# An antibody against the charged face of a glutaredoxin

Burying a carboxylate is expensive: it gives up its water, and the binder has to repay that loss with hydrogen bonds or a positive charge. This site on glutaredoxin from a Deltaproteobacteria bacterium poses the problem twice, on a helix with both acidic and basic side chains and on a loop with adjacent aspartates. Beside them lies a more hydrophobic patch, so an antibody Fv must suit both kinds of surface at once.

The target sequence is: MARVTMYTTTVCPFCMQAKRLLRERGISYEEINVETDASLRDEMISRAAGRRTVPQIFIDDAHVGGYVELRALADRGGLAHLP

The starting Fv is: VH: QVQLQQSDAELVKPGASVKISCKASGYTFTFEFIHWVKQKPEQGLEWIGYIFPKNGNTKYNEKFKGKATLTADKSSSTAYMQLNSLTSEDSAVYFCKMFPPEYWGQGTTLTVSS VL: DIVMTQSQKFMSTSLGNRVSVTCKASQNVFNFLAWFQQKPGQSPKTLIYSATNRHSGVPDRFTGSGSGTDFTLTINNVQSEDLAEYFCQQYLSSPHTFGGGTKLEIK

No experiment stands behind the structures or binding outcomes here; all are computed predictions. Antibody residues carry HC or LC for the heavy or light chain, and residues without a prefix belong to the target. Numbering is sequential along each chain and follows no antibody scheme. Each mutant is made from, and compared with, the baseline, meaning the best design so far.

## The acidic loop and its neighbouring helix

The first mutant combines HC F33I and HC K54N. The ring of HC F33, in CDR-H1, lies against the loop aspartates D60 and D61, while HC K54, in CDR-H2, forms a salt bridge with E43 on the helix. Predicted affinity is far lower. The Fv can no longer be placed reliably, so there are no new contacts to read. Losing a flat cover for the loop and a counter-charge for the helix could each contribute.

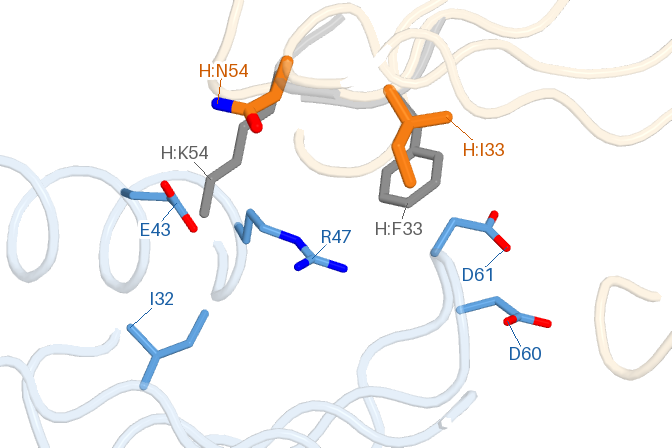
HC K54N and HC F33I laid onto the baseline pose near E43, D60 and D61, with old side chains gray, new ones orange and target residues blue. These views use one predicted model apiece and draw its polar contacts as dashes; the text goes by what most predictions agree on, which may be fewer bonds.

Next come HC K54L, HC K59S, LC F32Y and LC Y91L. The lysines pair with E43 and D60 respectively; LC F32 rests on A62 and L73, and LC Y91 on A62. The calculation strongly disfavors this mutant and finds no dependable binding mode. Removing positive charge opposite an acidic surface is a plausible cause, though the light-chain swaps may share the blame.

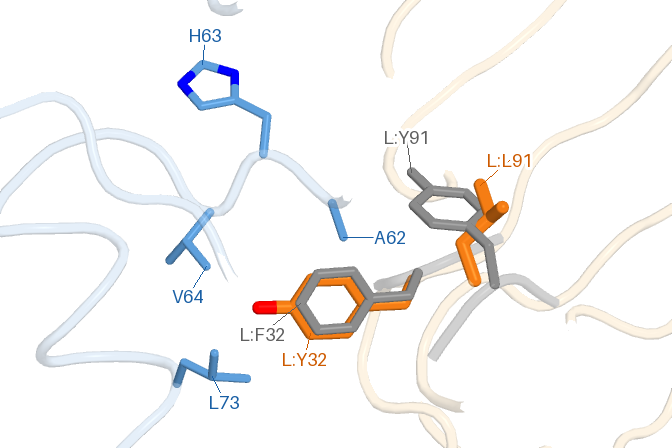
LC F32Y and LC Y91L superposed on the baseline pose, beside A62, V64 and L73.

HC P100Y and LC Y91I alter the third loop of each chain, where the proline contacts R47 and the tyrosine contacts A62. The result is a much poorer predicted binder with an uncertain orientation. A tyrosine may be hard to fit where the compact proline sat, and a branched isoleucine may cover A62 less well than a ring.

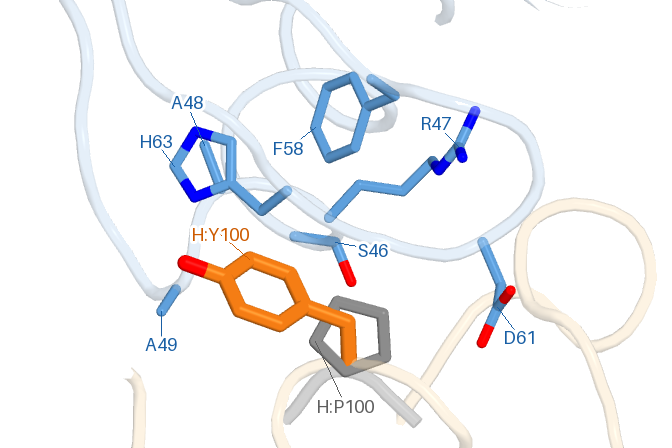
HC P100Y laid onto the baseline pose among R47, F58, D61 and H63.

HC F52L and HC P101L replace residues that only graze the helix, at R47 and S46 respectively. Predicted affinity drops sharply, and no trustworthy complex emerges. Such faint contacts do not explain so large a loss; an effect on the shape of the antibody's own loops is one possibility.

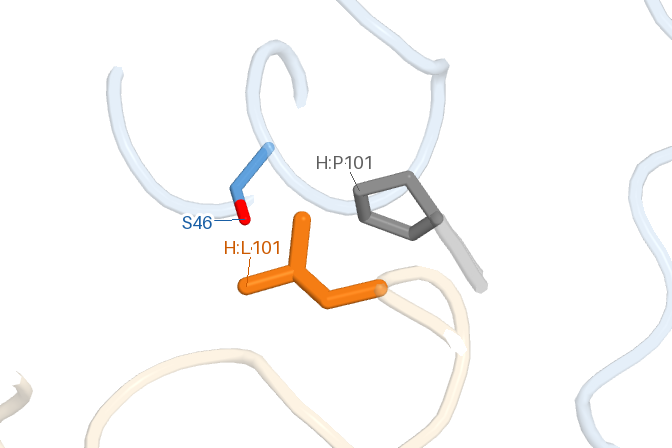
HC P101L shown with target S46.

The following mutant pairs HC K59R with HC P100L. The lysine bridges to D60 while sitting near the like-charged R3, and the proline leans on R47. This combination is heavily disfavored by the calculation, which leaves the docking unresolved. Arginine keeps the charge, so the trouble may lie in its different shape beside R3, or in the loss of proline's restraint on CDR-H3.

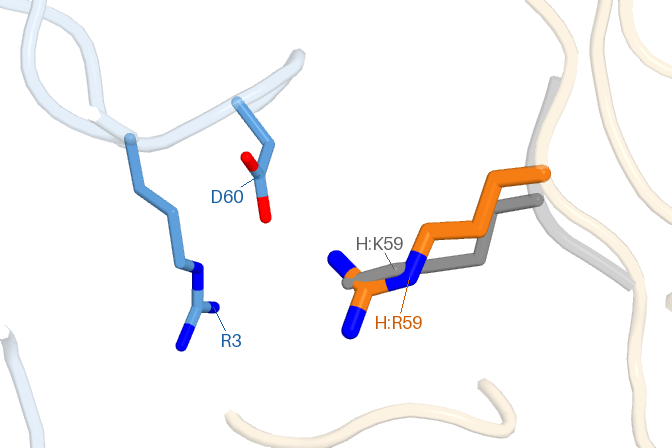
HC K59R overlaid on the baseline pose, with R3 and D60.

HC F33M and HC Y50L exchange aromatic side chains for aliphatic ones at the acidic loop, where HC F33 covers D60 and D61 and HC Y50 meets D61. This is a far poorer predicted binder, without a settled placement. Both replacements are hydrophobic, which suggests that greasiness alone cannot substitute for the shape of at least one of these rings.

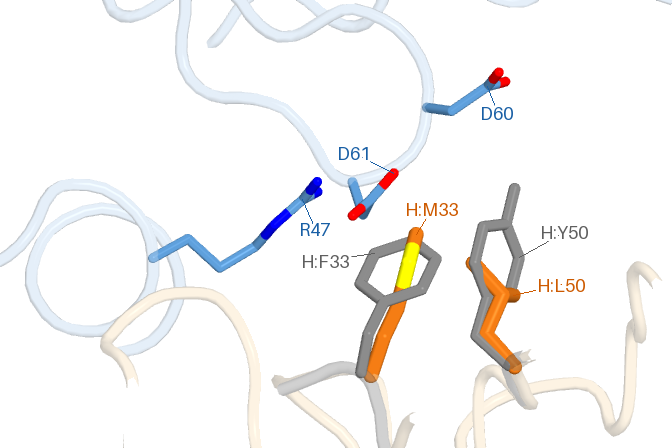
HC F33M and HC Y50L placed on the baseline pose near R47, D60 and D61.

On the helix, HC F31S and HC E32S change neighbouring residues of CDR-H1. HC F31 lies across D42, E43 and S46, and HC E32 hydrogen-bonds to S46 and the backbone of R47. Predicted affinity is much lower, and the modelled complex is too uncertain to interpret. Serine can form hydrogen bonds, but it is probably too short to reach the same partners or cover the same stretch of helix.

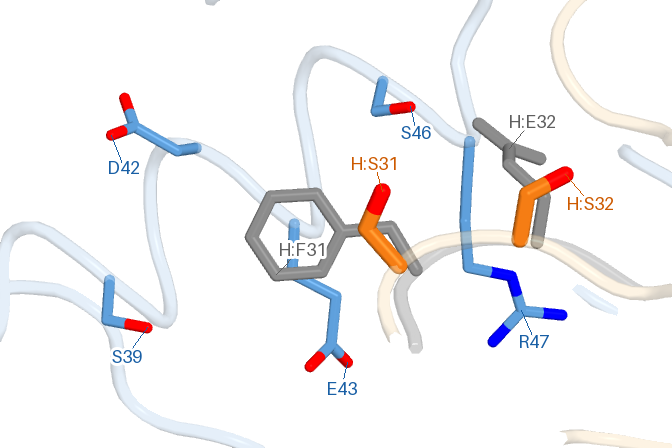
HC F31S and HC E32S laid onto the baseline pose along D42, E43, S46 and R47.

HC F33Y adds a hydroxyl to the ring over D60 and D61, and HC P100G removes the side chain that meets R47. The calculation disfavors the pair, though less severely than the preceding mutants. The tyrosine keeps D61 but loses D60, and the glycine makes no persistent contact. Thinner packing and a more flexible CDR-H3 are both reasonable explanations.

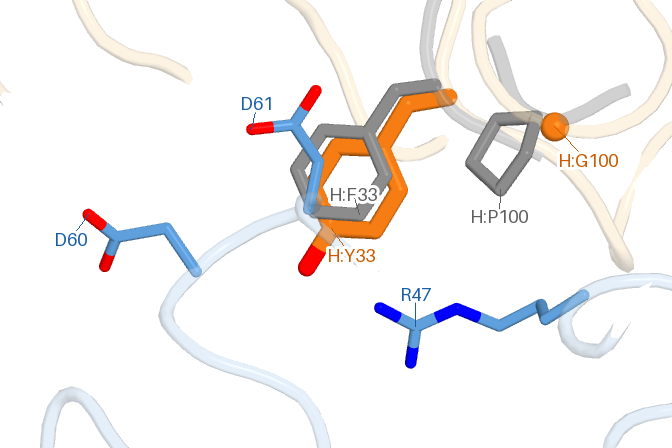
HC F33Y and HC P100G with R47, D60 and D61.

## Where the acidic loop meets the hydrophobic patch

HC H35Q, HC Y50K, HC F52Y and LC Y91K arrive together. In the baseline, HC H35 hydrogen-bonds to D61, HC Y50 lies against it, HC F52 brushes R47 and LC Y91 covers A62. Predicted affinity falls a long way, with no reliable geometry to inspect. Adding lysines near an acidic loop is apparently not enough when the same mutant removes rings and alters a hydrogen-bond partner of D61.

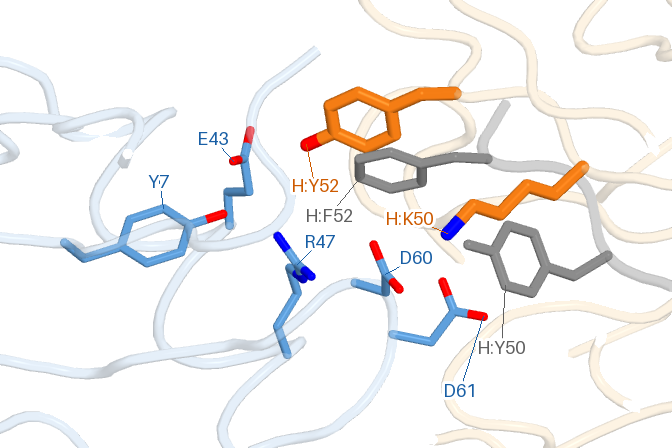
HC Y50K and HC F52Y with Y7, E43, R47, D60 and D61.

Another mutant carries HC E32K, LC F32Y, LC Y49N and LC Y91T. HC E32 holds S46 and R47, LC F32 touches A62 and L73, LC Y91 also touches A62, and the framework residue LC Y49 just reaches A49. The calculation strongly disfavors it and cannot settle on a complex. A lysine beside R47 could be repelled, and threonine offers A62 less surface, but the effects cannot be separated.

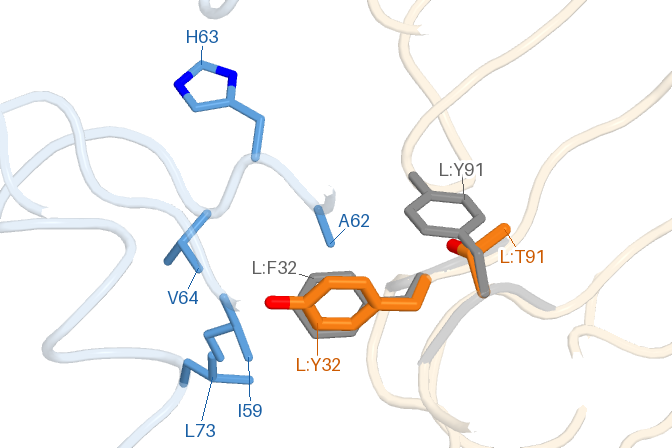
LC F32Y and LC Y91T overlaid on the baseline pose near A62, H63, V64 and L73.

HC F33Y and HC Y50K, at the rings facing the aspartate loop, are now combined with LC F30V and LC F32L. LC F30 spreads over L73, R76, G77 and G78, next to LC F32 on A62 and L73. The mutant is a much poorer predicted binder whose position on the target is undefined. Smaller side chains may leave the hydrophobic patch underfilled, although both heavy-chain swaps have also appeared in other disfavored mutants.

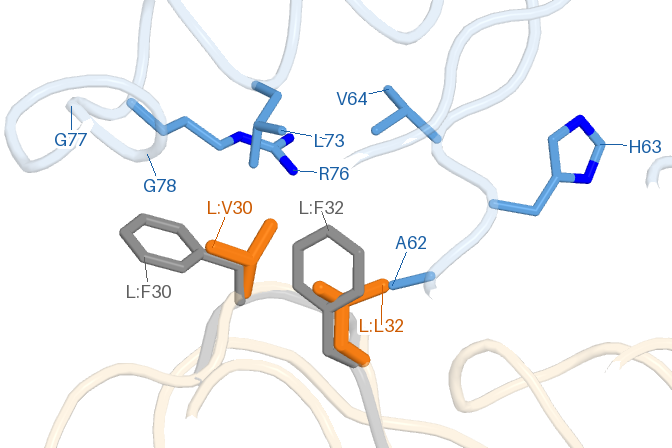
LC F30V and LC F32L superposed on the baseline pose, facing A62, L73, R76 and G78.

HC Y50W enlarges the ring against D61, while LC F32D puts an acid in place of the ring against A62 and L73. Predicted affinity is far lower, and no credible pose remains. The aspartate is the natural suspect, since it would shed water against nonpolar side chains, but the tryptophan might also crowd the loop.

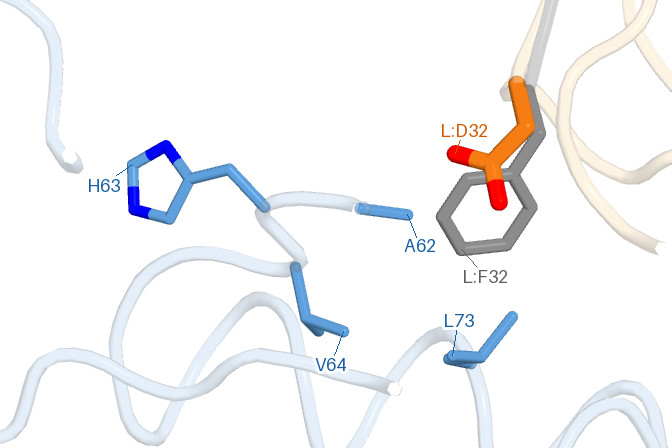
LC F32D laid onto the baseline pose beside A62, V64 and L73.

## The helix face and the C-terminal edge

HC E32H is paired with LC L92F. The glutamate hydrogen-bonds to S46 and the R47 backbone, whereas the leucine, in CDR-L3, has no lasting contact with the target. The calculation favors this mutant, and both swaps enter the baseline.

HC H32 keeps the bond to S46 and the packing against S46 and R47, but gives up the backbone bond. LC F92 reaches H81 near the target's C-terminus. Elsewhere, HC P100 gains contact with D61 as HC Y50 loses it. The benefit may come from the added aromatic contact, from removing a negative charge near an acidic surface, or from both.

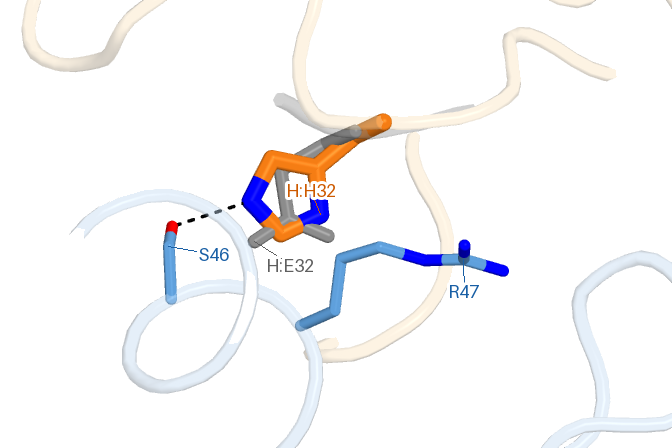
HC E32H with S46 and R47.

Onto this baseline go HC F31H, HC K54R, HC P101W and LC S93I. HC F31 spans D42, E43 and S46, HC K54 pairs with E43, HC P101 skims S46, and LC S93 has no regular partner. Predicted affinity is higher, and all four swaps are carried forward.

HC H31 covers the same helix residues with a more polar ring. HC R54 retains the salt bridge and extends to L40, and LC I93 joins the packing on H81. HC W101 makes no stable target contact, so its role is unclear. Neighbours adjust too: HC F33 picks up R47, HC F52 meets E43 and LC F92 reaches G78, while HC P100 leaves D61 and LC F30 leaves G77. Broader coverage at both ends of the site is a likely reason, though no single swap can claim it.

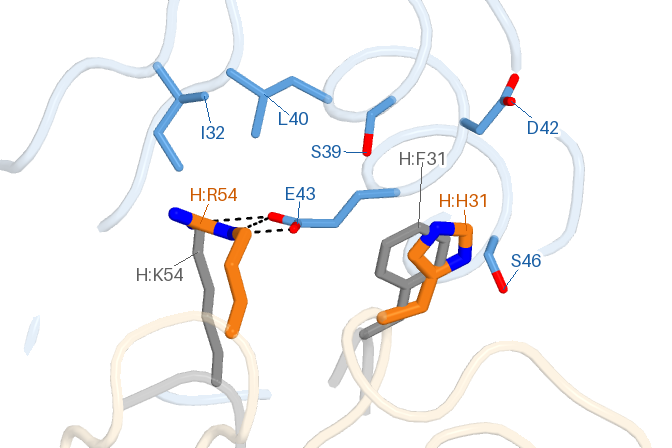
HC F31H and HC K54R with L40, D42, E43 and S46.

The next mutant contains HC F33V, HC R54S, LC F92A and LC S94G. HC F33 now touches R47, D60 and D61, HC R54 engages L40 and E43, LC F92 covers G78 and H81, and LC S94 hydrogen-bonds to D60. It is a far poorer predicted binder that cannot be docked with confidence, so the baseline stands. Every swap shortens a contacting side chain, which presumably strips away too much packing and polar pairing at once.

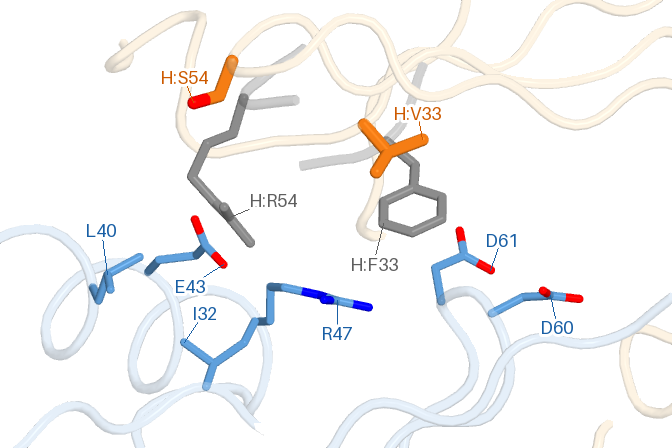
HC F33V and HC R54S placed on the baseline pose near L40, E43, R47, D60 and D61.

## The aspartate pair and the N-terminus

HC F99G and LC H96R both concern D61, which the phenylalanine presses against and the histidine only grazes. This mutant is a better predicted binder and becomes the baseline.

LC R96 forms salt bridges with both D60 and D61. HC G99 hardly reaches D61, but HC P100 regains its contact there. A guanidinium group suits adjacent carboxylates because it combines positive charge with a broad array of hydrogen-bond donors. Removing the phenyl ring may make room for it, although neither swap is tested alone.

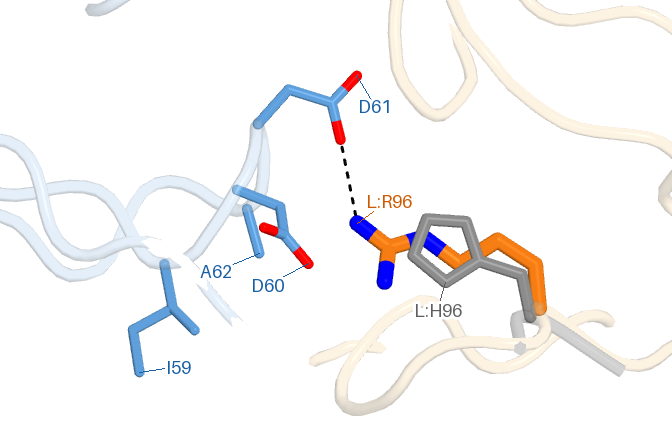
LC H96R with I59, D60, D61 and A62.

HC K59R is then tried with LC F30L. Here the lysine pairs with D60 and hydrogen-bonds to the backbone of M1, and the phenylalanine covers L73, R76 and G78. Predicted affinity is essentially unchanged, and neither swap is kept.

HC R59 retains the M1 bond, but loses the D60 bridge and sits near the positive R3. LC L30 touches only L73, and LC F32 slips off that residue. These losses would suggest a penalty, so the contacts do not explain the tie. The result does hint that HC P100L was the more damaging partner when HC K59R first appeared, though the baseline has since changed.

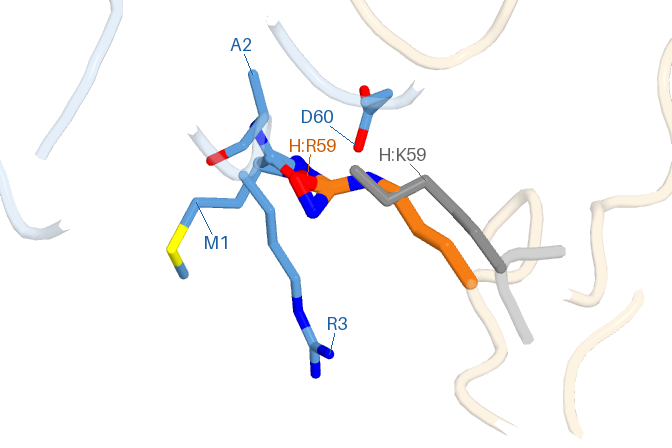
HC K59R with M1, R3 and D60.

## The whole interface

The best design is the baseline established by HC F99G and LC H96R: VH: QVQLQQSDAELVKPGASVKISCKASGYTFTHHFIHWVKQKPEQGLEWIGYIFPRNGNTKYNEKFKGKATLTADKSSSTAYMQLNSLTSEDSAVYFCKMGPWEYWGQGTTLTVSS VL: DIVMTQSQKFMSTSLGNRVSVTCKASQNVFNFLAWFQQKPGQSPKTLIYSATNRHSGVPDRFTGSGSGTDFTLTINNVQSEDLAEYFCQQYFISPRTFGGGTKLEIK

It also carries HC F31H, HC E32H, HC K54R, HC P101W, LC L92F and LC S93I. It is a far better predicted binder than the starting Fv, and its interface is modelled with confidence.

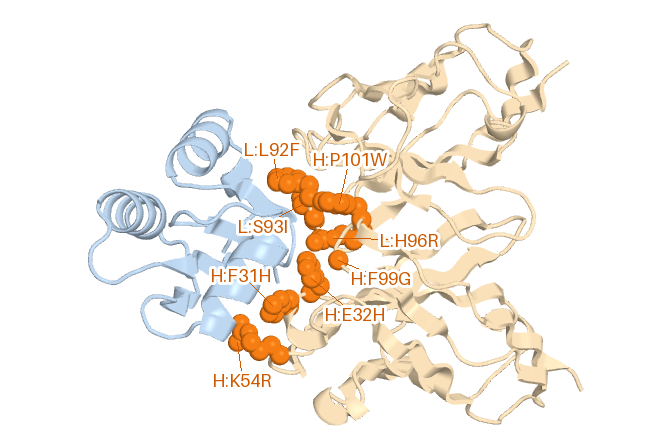
The final complex, with the target pale blue, the Fv pale orange and side chains that differ from the start as orange spheres.

At the acidic loop, the predictions favor well-placed positive charges and hydrogen-bond donors: LC R96 for D60 and D61, HC K59 for D60, and HC H35 for D61. Aromatic rings surround them, with HC F33 over the loop and HC Y50 hydrogen-bonding to D60 and R3 in the final model. A small residue at HC 99 accompanies the arginine and may be needed to house it.

Along the helix, they favor polar rings at HC 31 and HC 32, the latter bonding to S46, and a long cation at HC 54 for E43. From A62 across L73 to H81, they favor substantial hydrophobic side chains: rings at LC 32, LC 91 and LC 92, isoleucine at LC 93, and phenylalanine at LC 30, where leucine also appears tolerable.

Because every mutant combines swaps, the cautions are patterns rather than single-residue rules. The predictions argue against removing the charge at HC 54, making HC 33 or LC 91 non-aromatic, replacing the proline at HC 100, putting charges against the hydrophobic patch, or shrinking several contact residues together. The favored designs keep most of the aromatic core, extend packing at its edges and give the target's aspartate pair a direct partner.